# An antibody Fv against a Paracoccus antidote protein

An arginine stood out from a helix at the binding site, one turn from a glutamate and close to a patch of leucines. The target was a putative addiction module antidote protein from Paracoccus.

Target sequence: MTIDTTPSAAAKCLGDPEAHAVLLRDALQTGDAGFIAQTLGEIVRARGVSQVARDAGLSREALYRVLSATGNPKLSTLLGVTKALNIRLEASAIPPE

Starting Fv: VH: EVQLVQSGGDLVQPGGSLRLSCAVSGFTFRYSRMTWVRQAPGRGLEWVSLILTPRIIVYADSVKGRFTISRDNSKNTLYLQMNSLRVEDTAVYYCARINSFIGDPPGTHYWGQGTLVTVSS VL: DIQMTQSPSALSASVGDRVTITCQASQDTDGWLNWYQQKPGKAPKLLIYDASNLQTGVPSRFSGGGSGTDFTFTISSLQPEDIATYYCHQGLLFLNTFGQGTKVELK

Co-folded model of the target and the binder:
């Protein structure tokens, strides 16, 4: 007996560029470089590693290495990858405590 | 070193409620994607729920509106609150981290030991 | 949505036989296909990750292959301890989908 367990609506949302931007924003708020790199790598996997690597000017191998939890991507790599994902980075002030 | 220790399984009547717990050690829990998978007796594996962030929580259609996944990062614990239980919810429930990230070390797939939930009158 | 179809649903084979199980995805998985072994009362055990990579500590008689939508899992020489149910699994798009399972029995 075959049972379909694939979630339908949530899968579509997780493939959506807006949802990817929310994921990255949540990761950035942690301030943890390893988690941020890892989250960006997850988004790249969802969008297609070969296509993003090509658009960012990196090999697949280089992309795997820099977007791991132990990776330390250069700022240029971060900007190139987010541009390839059609994600714009913005800054906002944090209210004083 | 990695441990996912489950608790909270029980025998309950239809319409009842139960909360499953999964205590995690051996990896950074706070940012990990966590999931529940269940297996009815003699049946295959069925994905139940996944939590990514407080904004992104996903449920299988069979449990929507009845089950709630949550996490307490201060206690490194994952939860599944099950309400309005039905006989067909009888299964072994596994907590797991089985979605690999790009560049994860090989074998970054972890399962809890499973806990039995029996729903019968 | 990604649907995973395993074939066959069950098989019987003798010790030493080559066993092949197939898994077909409804769409390209970008190589995110894993194979699990499960024995009664136990959690699933990862054997093959990302289509063809052998997990540490898994005997070399197990192998995986394929790409796109069509994947295979092979036991080159069946042993008595390989009697189990085998599942393919994919995690593309942050989700988990399992095949329905293939029960392998000793003839």
């Amino acid at each position: 007996m075959t049972i379909d367990t694939t979630p339908s609506a949530a899968a579509k949302c997780l493939g959506d560029p807006e949802a990817h931007a929310v994921l990255l924003r949540d990761a950035l708020q942690t301030g943890d470089a390893g988690f941020i790199a890892q989250t960006l790598g997850e988004i790249v996997r969802a969008r297609g590693v070969s296509q993003v690597a090509r658009d960012a000017g990196l090999s697949r191998e280089a992309l795997y290495r820099v977007l791991s939890a132990t990776g330390n991507p250069k700022l240029s790599t971060l900007l190139g990858v987010t541009k390839a994902l059609n994600i714009r980075l913005e800054a906002s002030a944090i209210p004083p405590e | 070193e990695v441990q996912l220790v489950q608790s909270g399984g029980d025998l309950v009547q239809p319409g009842g409620s139960l909360r499953l717990s999964c205590a995690v050690s051996g990896f950074t829990f706070r940012y990990s994607r966590m999931t529940w998978v269940r297996q009815a007796p003699g049946r295959g594996l069925e994905w139940v729920s996944l939590i990514l962030t407080p904004r992104i929580i996903v449920y299988a259609d069979s449990v929507k509106g009845r089950f709630t996944i949550s996490r307490d990062n201060s206690k490194n614990t994952l939860y599944l609150q099950m309400n309005s239980l039905r006989v067909e919810d009888t299964a072994v429930y596994y907590c797991a981290r089985i979605n690999s990230f790009i560049g994860d070390p090989p074998g970054t797939h972890y399962w809890g030991q499973g806990t039995l939930v029996t729903v019968s009158s | 949505d990604i649907q995973m179809t395993q074939s066959p649903s069950a098989l019987s084979a003798s010790v030493g036989d080559r066993v092949t199980i197939t898994c077909q995805a409804s769409q390209d998985t970008d190589g995110w296909l894993n194979w699990y072994q499960q024995k009664p009362g136990k959690a699933p055990k990862l054997l093959i990750y990302d289509a063809s990579n052998l997990q540490t500590g898994v005997p070399s008689r197990f192998s995986g292959g394929g790409s796109g939508t069509d994947f295979t899992f092979t036991i080159s020489s069946l042993q008595p301890e390989d009697i189990a149910t085998y599942y393919c699994h994919q995690g593309l798009l942050f989700l988990n989908t399992f095949g329905q399972g293939t029960k392998v029995e000793l003839k």

All structures and binding effects here came from computation, not measurement. Each candidate was compared with its parent, the best design so far. Numbering is sequential along each chain, and residues not labelled heavy-chain or light-chain are the target's.

## CDR-H1 and CDR-L3

Heavy-chain tyrosine 31 to glutamate with light-chain leucine 95 to isoleucine: predicted binding deteriorated. The tyrosine had rested against target Thr30 and Phe35, the leucine against Leu14. No reliable pose emerged to explain the decline.

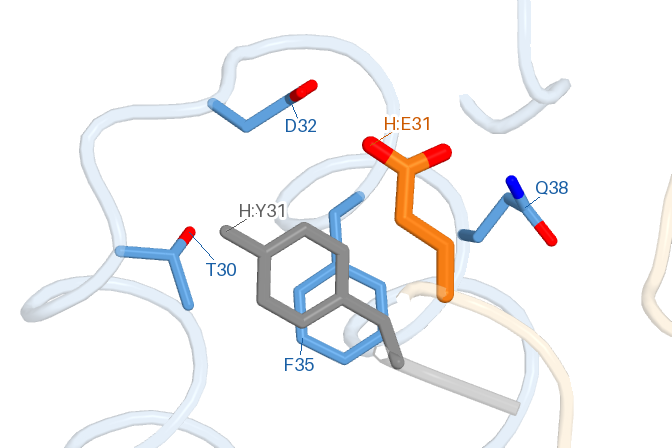
Heavy-chain tyrosine 31 (gray) to glutamate (orange), with target Thr30, Asp32, Phe35 and Gln38 (blue). Only one of the repeated predictions is pictured each time, with dashes for its possible hydrogen bonds; the text follows the consensus of the predictions, so the two can differ.

The candidate carrying heavy-chain arginine 33 to serine and light-chain phenylalanine 94 to aspartate was predicted to bind far less favorably. It could not be placed confidently. Both original residues had met Glu42, so removing a salt bridge while adding an acid nearby probably hurt.

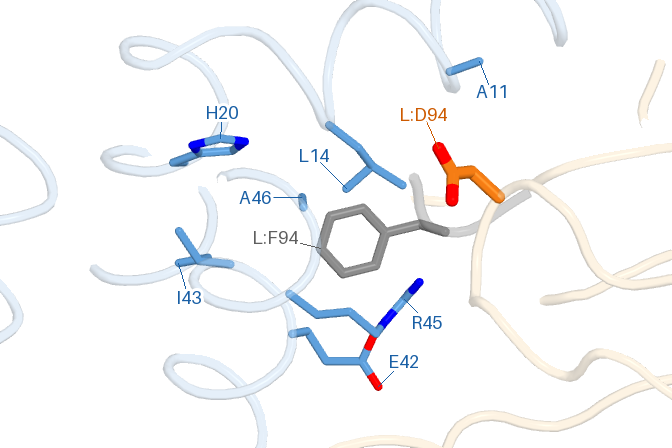
Light-chain phenylalanine 94 to aspartate, with target Leu14, Glu42 and Ala46.

## Around target Arg45

The computed verdict on heavy-chain isoleucine 102 to leucine with light-chain tryptophan 32 to serine was little change. The leucine kept Gly41, Val49 and Tyr64 and reached further hydrophobic neighbors, while the serine replaced ring contact with a hydrogen bond to Arg45. The parent stayed.

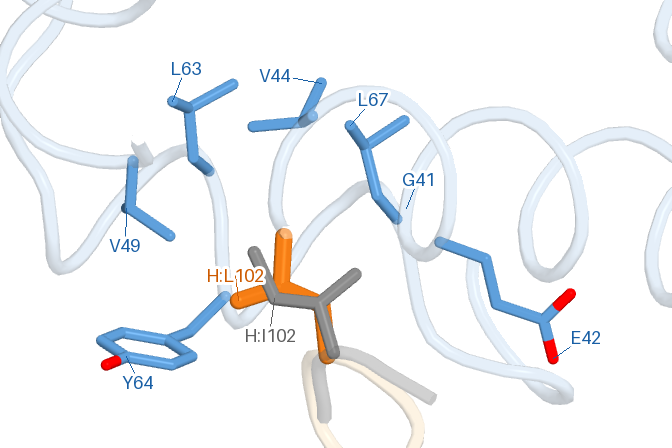
Heavy-chain isoleucine 102 to leucine, with target Val44, Val49, Tyr64 and Leu67.

Following heavy-chain serine 100 to proline and light-chain glycine 91 to asparagine, predicted binding was enhanced. Neither position had engaged the target consistently. Now both hydrogen-bonded to Arg45, the proline through its backbone, plausibly supplying acceptors for the donor-rich arginine. Both mutations were carried forward.

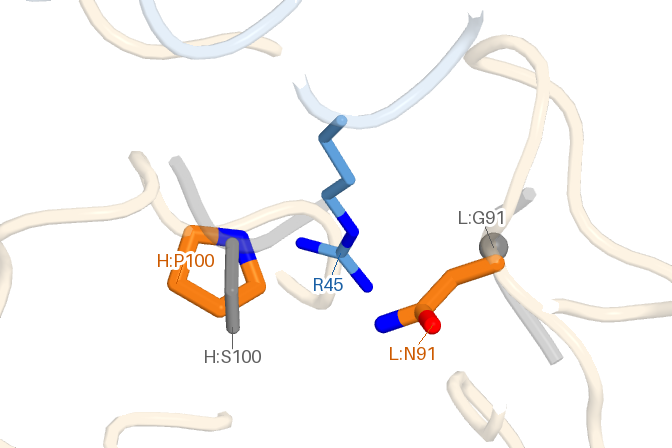
Heavy-chain serine 100 to proline and light-chain glycine 91 to asparagine, with target Arg45.

## The heavy-chain loops

Heavy-chain tyrosine 31 to arginine with heavy-chain isoleucine 56 to glutamine: modelled binding improved. The arginine turned a hydrogen bond with Asp32 into a salt bridge, kept Phe35 and added a backbone hydrogen bond with Gln38. The glutamine retained Val22 and Leu23 while hydrogen-bonding to the Ala19 backbone. These gains apparently outweighed a lost bridge between heavy-chain Arg55 and target Asp26, and this became the parent.

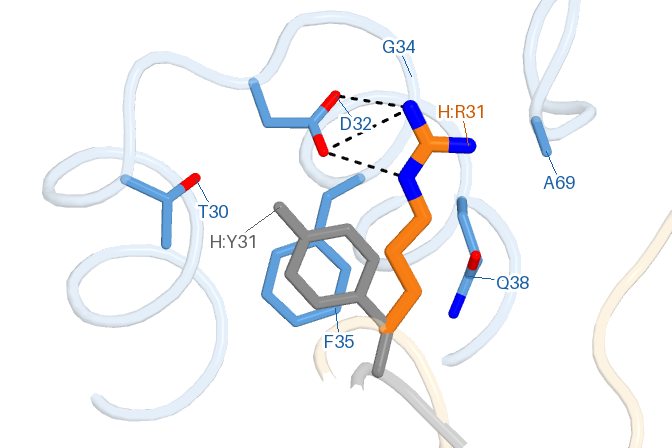
Heavy-chain tyrosine 31 to arginine, with target Asp32, Phe35 and Gln38.

With heavy-chain proline 105 to glycine and heavy-chain proline 106 to glycine, the Fv was predicted to bind more favorably. Neither position held the target before or after, but heavy-chain Pro100 now leaned on target Arg45, and light-chain Leu92 on target Ala46. Added flexibility may have let CDR-H3 settle. Both glycines were kept.

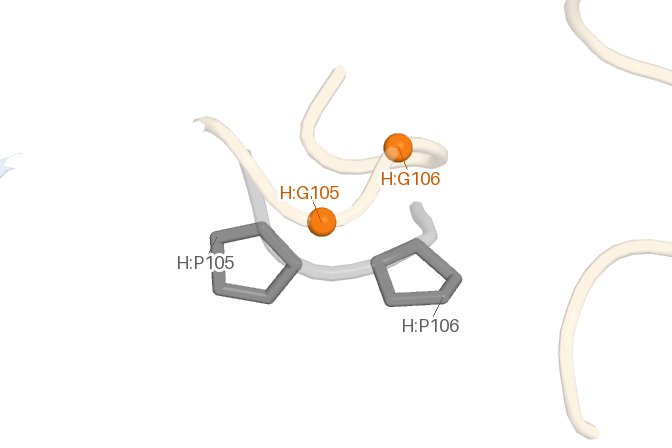
Heavy-chain prolines 105 and 106 to glycine, with no target residue close enough to draw.

## Beside target Asp26

For heavy-chain threonine 53 to serine with light-chain tryptophan 32 to serine, the predicted verdict was weaker binding. The serines hydrogen-bonded to Asp26 and Arg45 respectively, but threonine's contact with Leu23 and tryptophan's cover over Arg45 disappeared. The polar gains seemingly did not repay the lost packing, and neither mutation was kept.

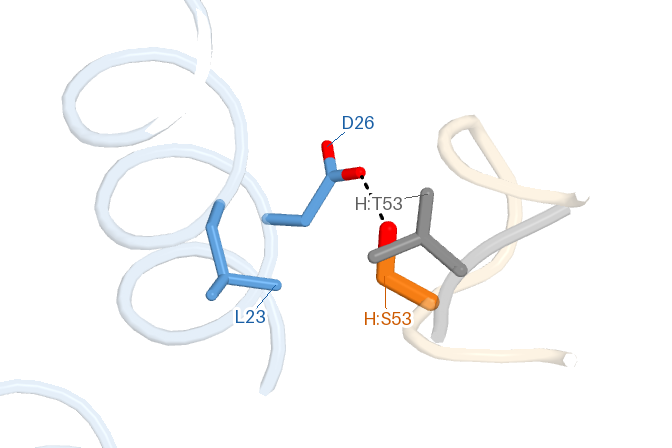
Heavy-chain threonine 53 to serine, with target Leu23 and Asp26.

After heavy-chain threonine 53 to serine and heavy-chain glycine 103 to aspartate, computed binding was reduced. The aspartate hydrogen-bonded to the Ala69 backbone, near a surface glycine had only grazed, but the serine again lost Leu23. That repetition suggested threonine's methyl group mattered, although the mutation was never tested alone. The parent stayed.

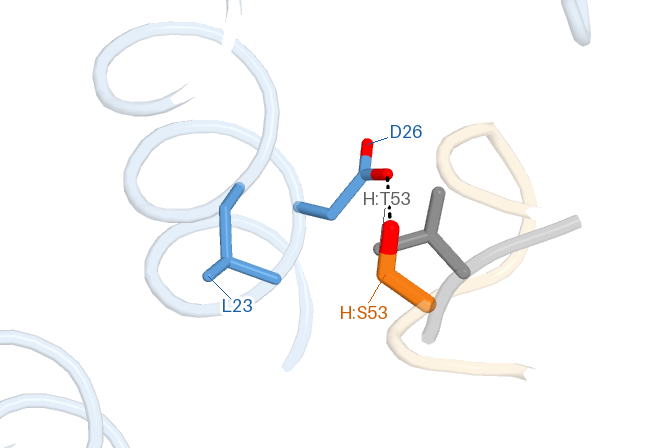
Heavy-chain threonine 53 to serine, beside target Leu23 and Asp26.

## The hydrophobic patches

Heavy-chain isoleucine 102 to phenylalanine with light-chain leucine 93 to valine: predicted binding held roughly steady. The ring traded Val44 and Leu63 for Val49 and Ser68, while the valine met Leu14 instead of Ala46. The exchanges may have balanced, and neither was adopted.

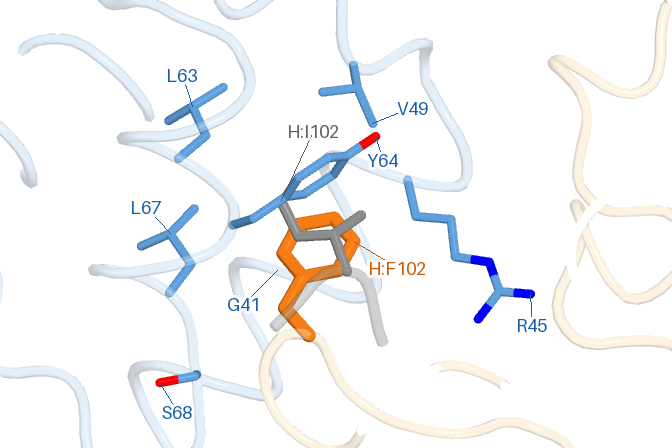
Heavy-chain isoleucine 102 to phenylalanine, with target Arg45, Val49, Tyr64 and Leu67.

The candidate with heavy-chain glutamine 56 to valine and light-chain tryptophan 32 to glutamate was computed to bind far less favorably and was dropped. Glutamate formed a salt bridge with Arg45, but valine's side chain could not hydrogen-bond to Ala19, and the Fv moved. The new charge pair apparently could not compensate.

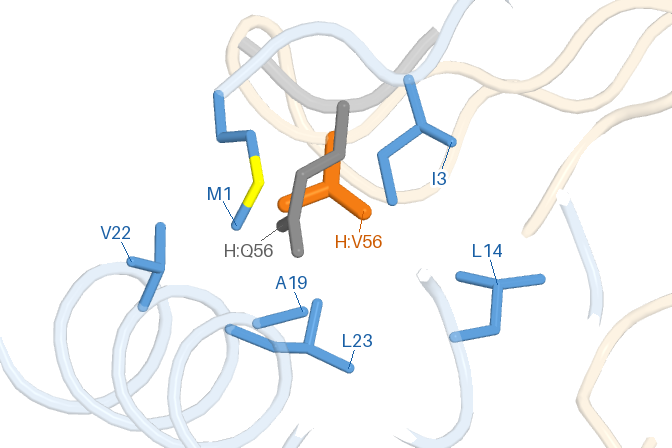
Heavy-chain glutamine 56 to valine, with target Ile3, Ala19 and Val22.

The computed verdict on heavy-chain threonine 53 to asparagine with light-chain leucine 95 to phenylalanine was much weaker binding. The threonine had touched Leu23 and Asp26, the leucine Ala11 and Leu14. Larger replacements may have crowded these sites, but no dependable pose showed this. The parent stayed.

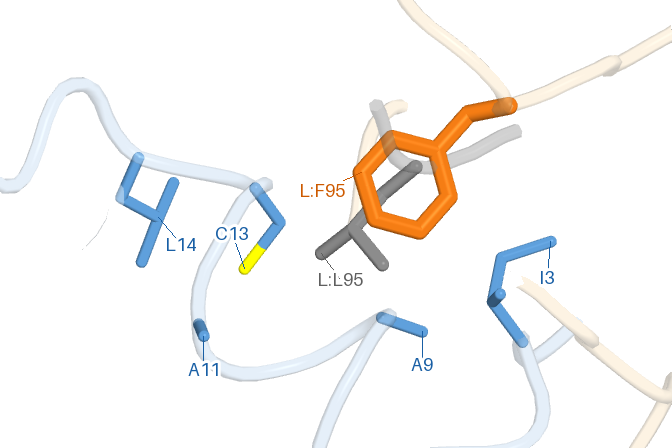
Light-chain leucine 95 to phenylalanine, with target Ala11, Cys13 and Leu14.

Following heavy-chain glycine 103 to leucine and light-chain leucine 95 to arginine, predicted binding fell sharply. In an altered pose, the new leucine only brushed Ala69, and the arginine met Cys13 instead of Ala11 and Leu14. A charge probably suited that nonpolar patch poorly. Both were discarded.

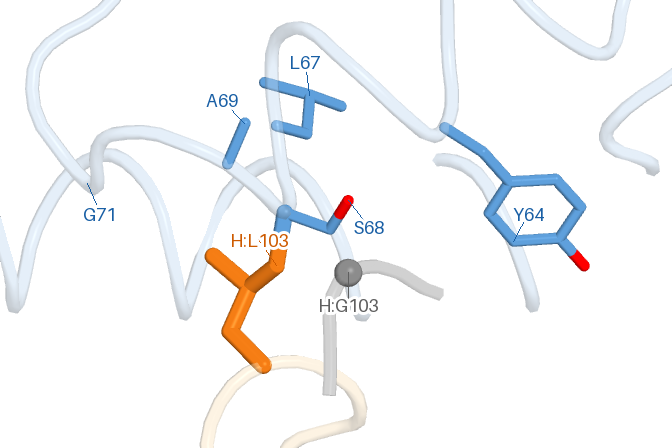
Heavy-chain glycine 103 to leucine, with target Tyr64, Leu67, Ser68 and Ala69.

## Around target Glu42

Heavy-chain phenylalanine 101 to tryptophan with light-chain phenylalanine 94 to valine: modelled binding deteriorated greatly. The heavy-chain ring had spanned Gln38, Gly41, Glu42, Ser68 and Ala69, and the light-chain ring Leu14, Leu23, Glu42 and Ala46. In the displaced complex, tryptophan met Arg45 and valine Ala10, suggesting that side-chain size mattered here. Neither was kept.

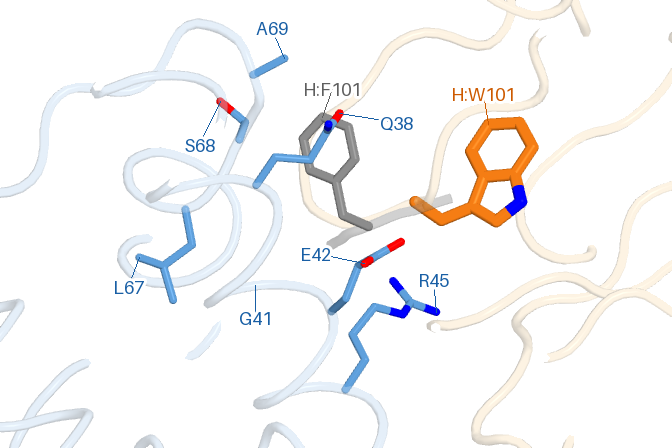
Heavy-chain phenylalanine 101 to tryptophan, with target Gln38, Glu42 and Arg45.

With heavy-chain arginine 33 to lysine and light-chain leucine 92 to tyrosine, the Fv was predicted to bind far less favorably. Lysine preserved the Glu42 salt bridge but lost Leu23, Phe35 and the Thr39 hydrogen bond, and sat near positively charged Arg45. Tyrosine met Leu14 rather than Ala46 as the Fv slid. Charge alone seemed unable to replace arginine's broad guanidinium, and the parent stayed.

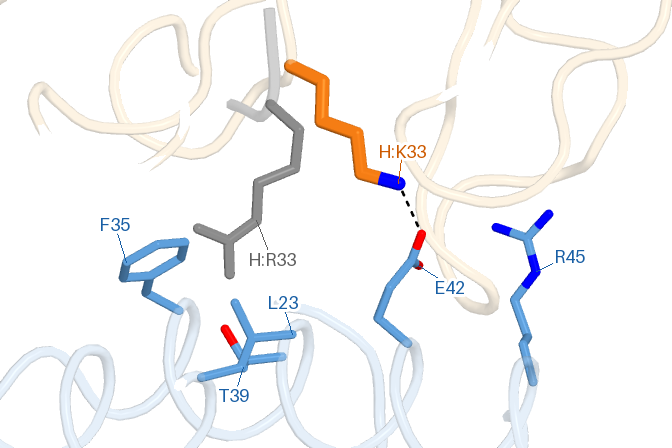
Heavy-chain arginine 33 to lysine, with target Thr39, Glu42 and Arg45.

## The flanks of the site

For heavy-chain valine 58 to tyrosine with light-chain aspartate 50 to tryptophan, the predicted verdict was far weaker binding. The valine had nestled against Ala10 and Leu14, while the aspartate had skimmed Arg45. Without a trustworthy pose, crowding by the rings remained a guess. Both were dropped.

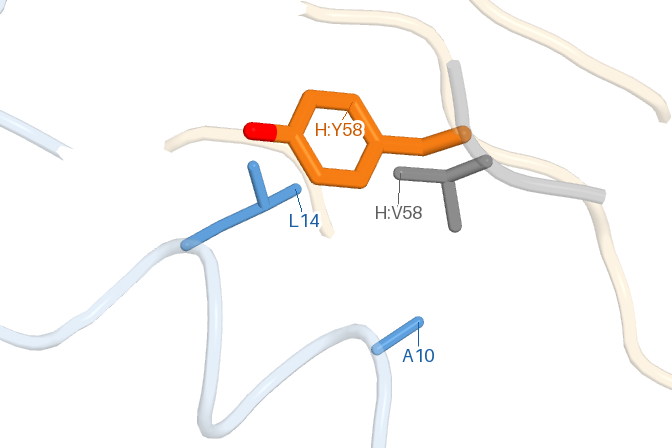
Heavy-chain valine 58 to tyrosine, overlaid on the parent's pose, with target Ala10 and Leu14.

After heavy-chain glutamine 56 to isoleucine and light-chain phenylalanine 94 to valine, computed binding was greatly reduced. The Ala19 hydrogen bond vanished, and the valine lay against Ala10 and Cys13 in a rearranged complex. It again seemed too small to replace the ring, though its effect was not isolated. The parent stayed.

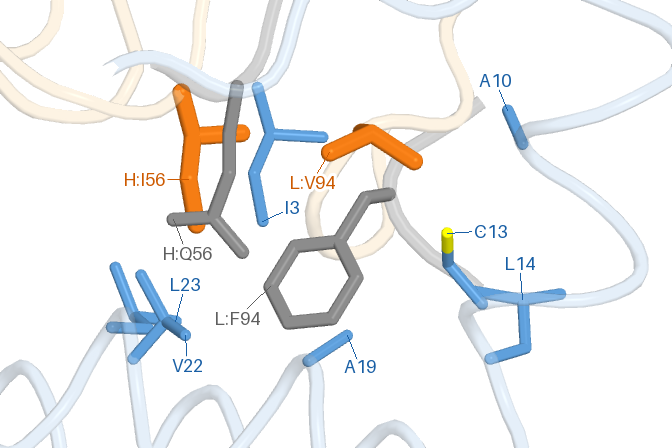
Light-chain phenylalanine 94 to valine and heavy-chain glutamine 56 to isoleucine, with target Ala10, Leu14, Ala19 and Leu23.

Heavy-chain arginine 31 to leucine with heavy-chain isoleucine 102 to leucine: predicted binding deteriorated steeply. Heavy-chain Leu31 kept Gly34 and Phe35 but lost the bonds to Asp32 and Gln38, heavy-chain Leu102 lost Val44 and Leu63, and the Fv repositioned. The latter leucine had been tolerated in an earlier pairing, so suspicion fell mainly on losing the arginine. Neither was adopted.

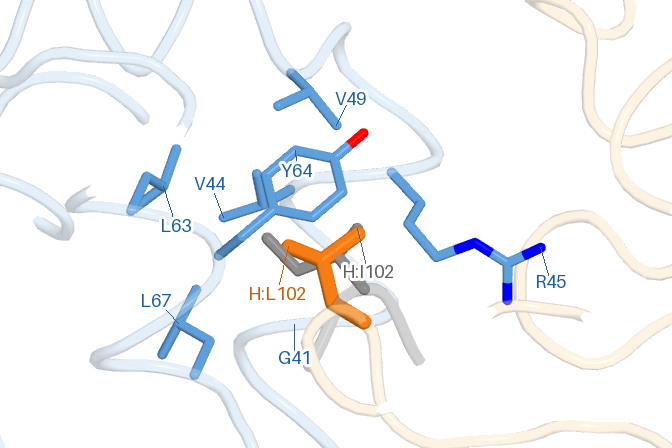
Heavy-chain isoleucine 102 to leucine, with target Val44, Leu63, Tyr64 and Leu67.

## The whole interface

The best design combined heavy-chain Arg31, Gln56, Pro100, Gly105 and Gly106 with light-chain Asn91. It was predicted to bind far better than the start, with moderate confidence in its interface.

Final Fv: VH: EVQLVQSGGDLVQPGGSLRLSCAVSGFTFRRSRMTWVRQAPGRGLEWVSLILTPRQIVYADSVKGRFTISRDNSKNTLYLQMNSLRVEDTAVYYCARINPFIGDGGGTHYWGQGTLVTVSS VL: DIQMTQSPSALSASVGDRVTITCQASQDTDGWLNWYQQKPGKAPKLLIYDASNLQTGVPSRFSGGGSGTDFTFTISSLQPEDIATYYCHQNLLFLNTFGQGTKVELK

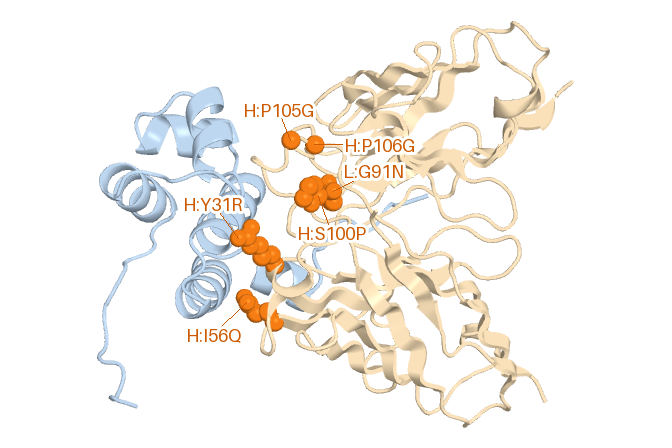
The final complex, with the target pale blue, the binder pale orange and the mutated side chains as orange spheres.

The predictions favored arginines at heavy-chain 31 and 33, facing target Asp32 and Glu42, and a hydrogen-bonding glutamine at heavy-chain 56 for the Ala19 backbone. Around target Arg45, they favored neutral partners: heavy-chain Pro100 and light-chain Trp32 and Asn91.

Nonpolar contact rested on phenylalanines at heavy-chain 101 and light-chain 94, a hydrophobic side chain at heavy-chain 102, and modestly sized heavy-chain Thr53, heavy-chain Val58 and light-chain Leu95 against the target's Leu14 and Leu23 patch. Flexibility was preferred at heavy-chain 105 and 106.

Because mutations came in pairs, these individual preferences remained inferences. The predictions argued against removing either arginine, resizing the phenylalanines, putting bulk or charge beside target Leu14, or giving up established packing for an extra polar bond.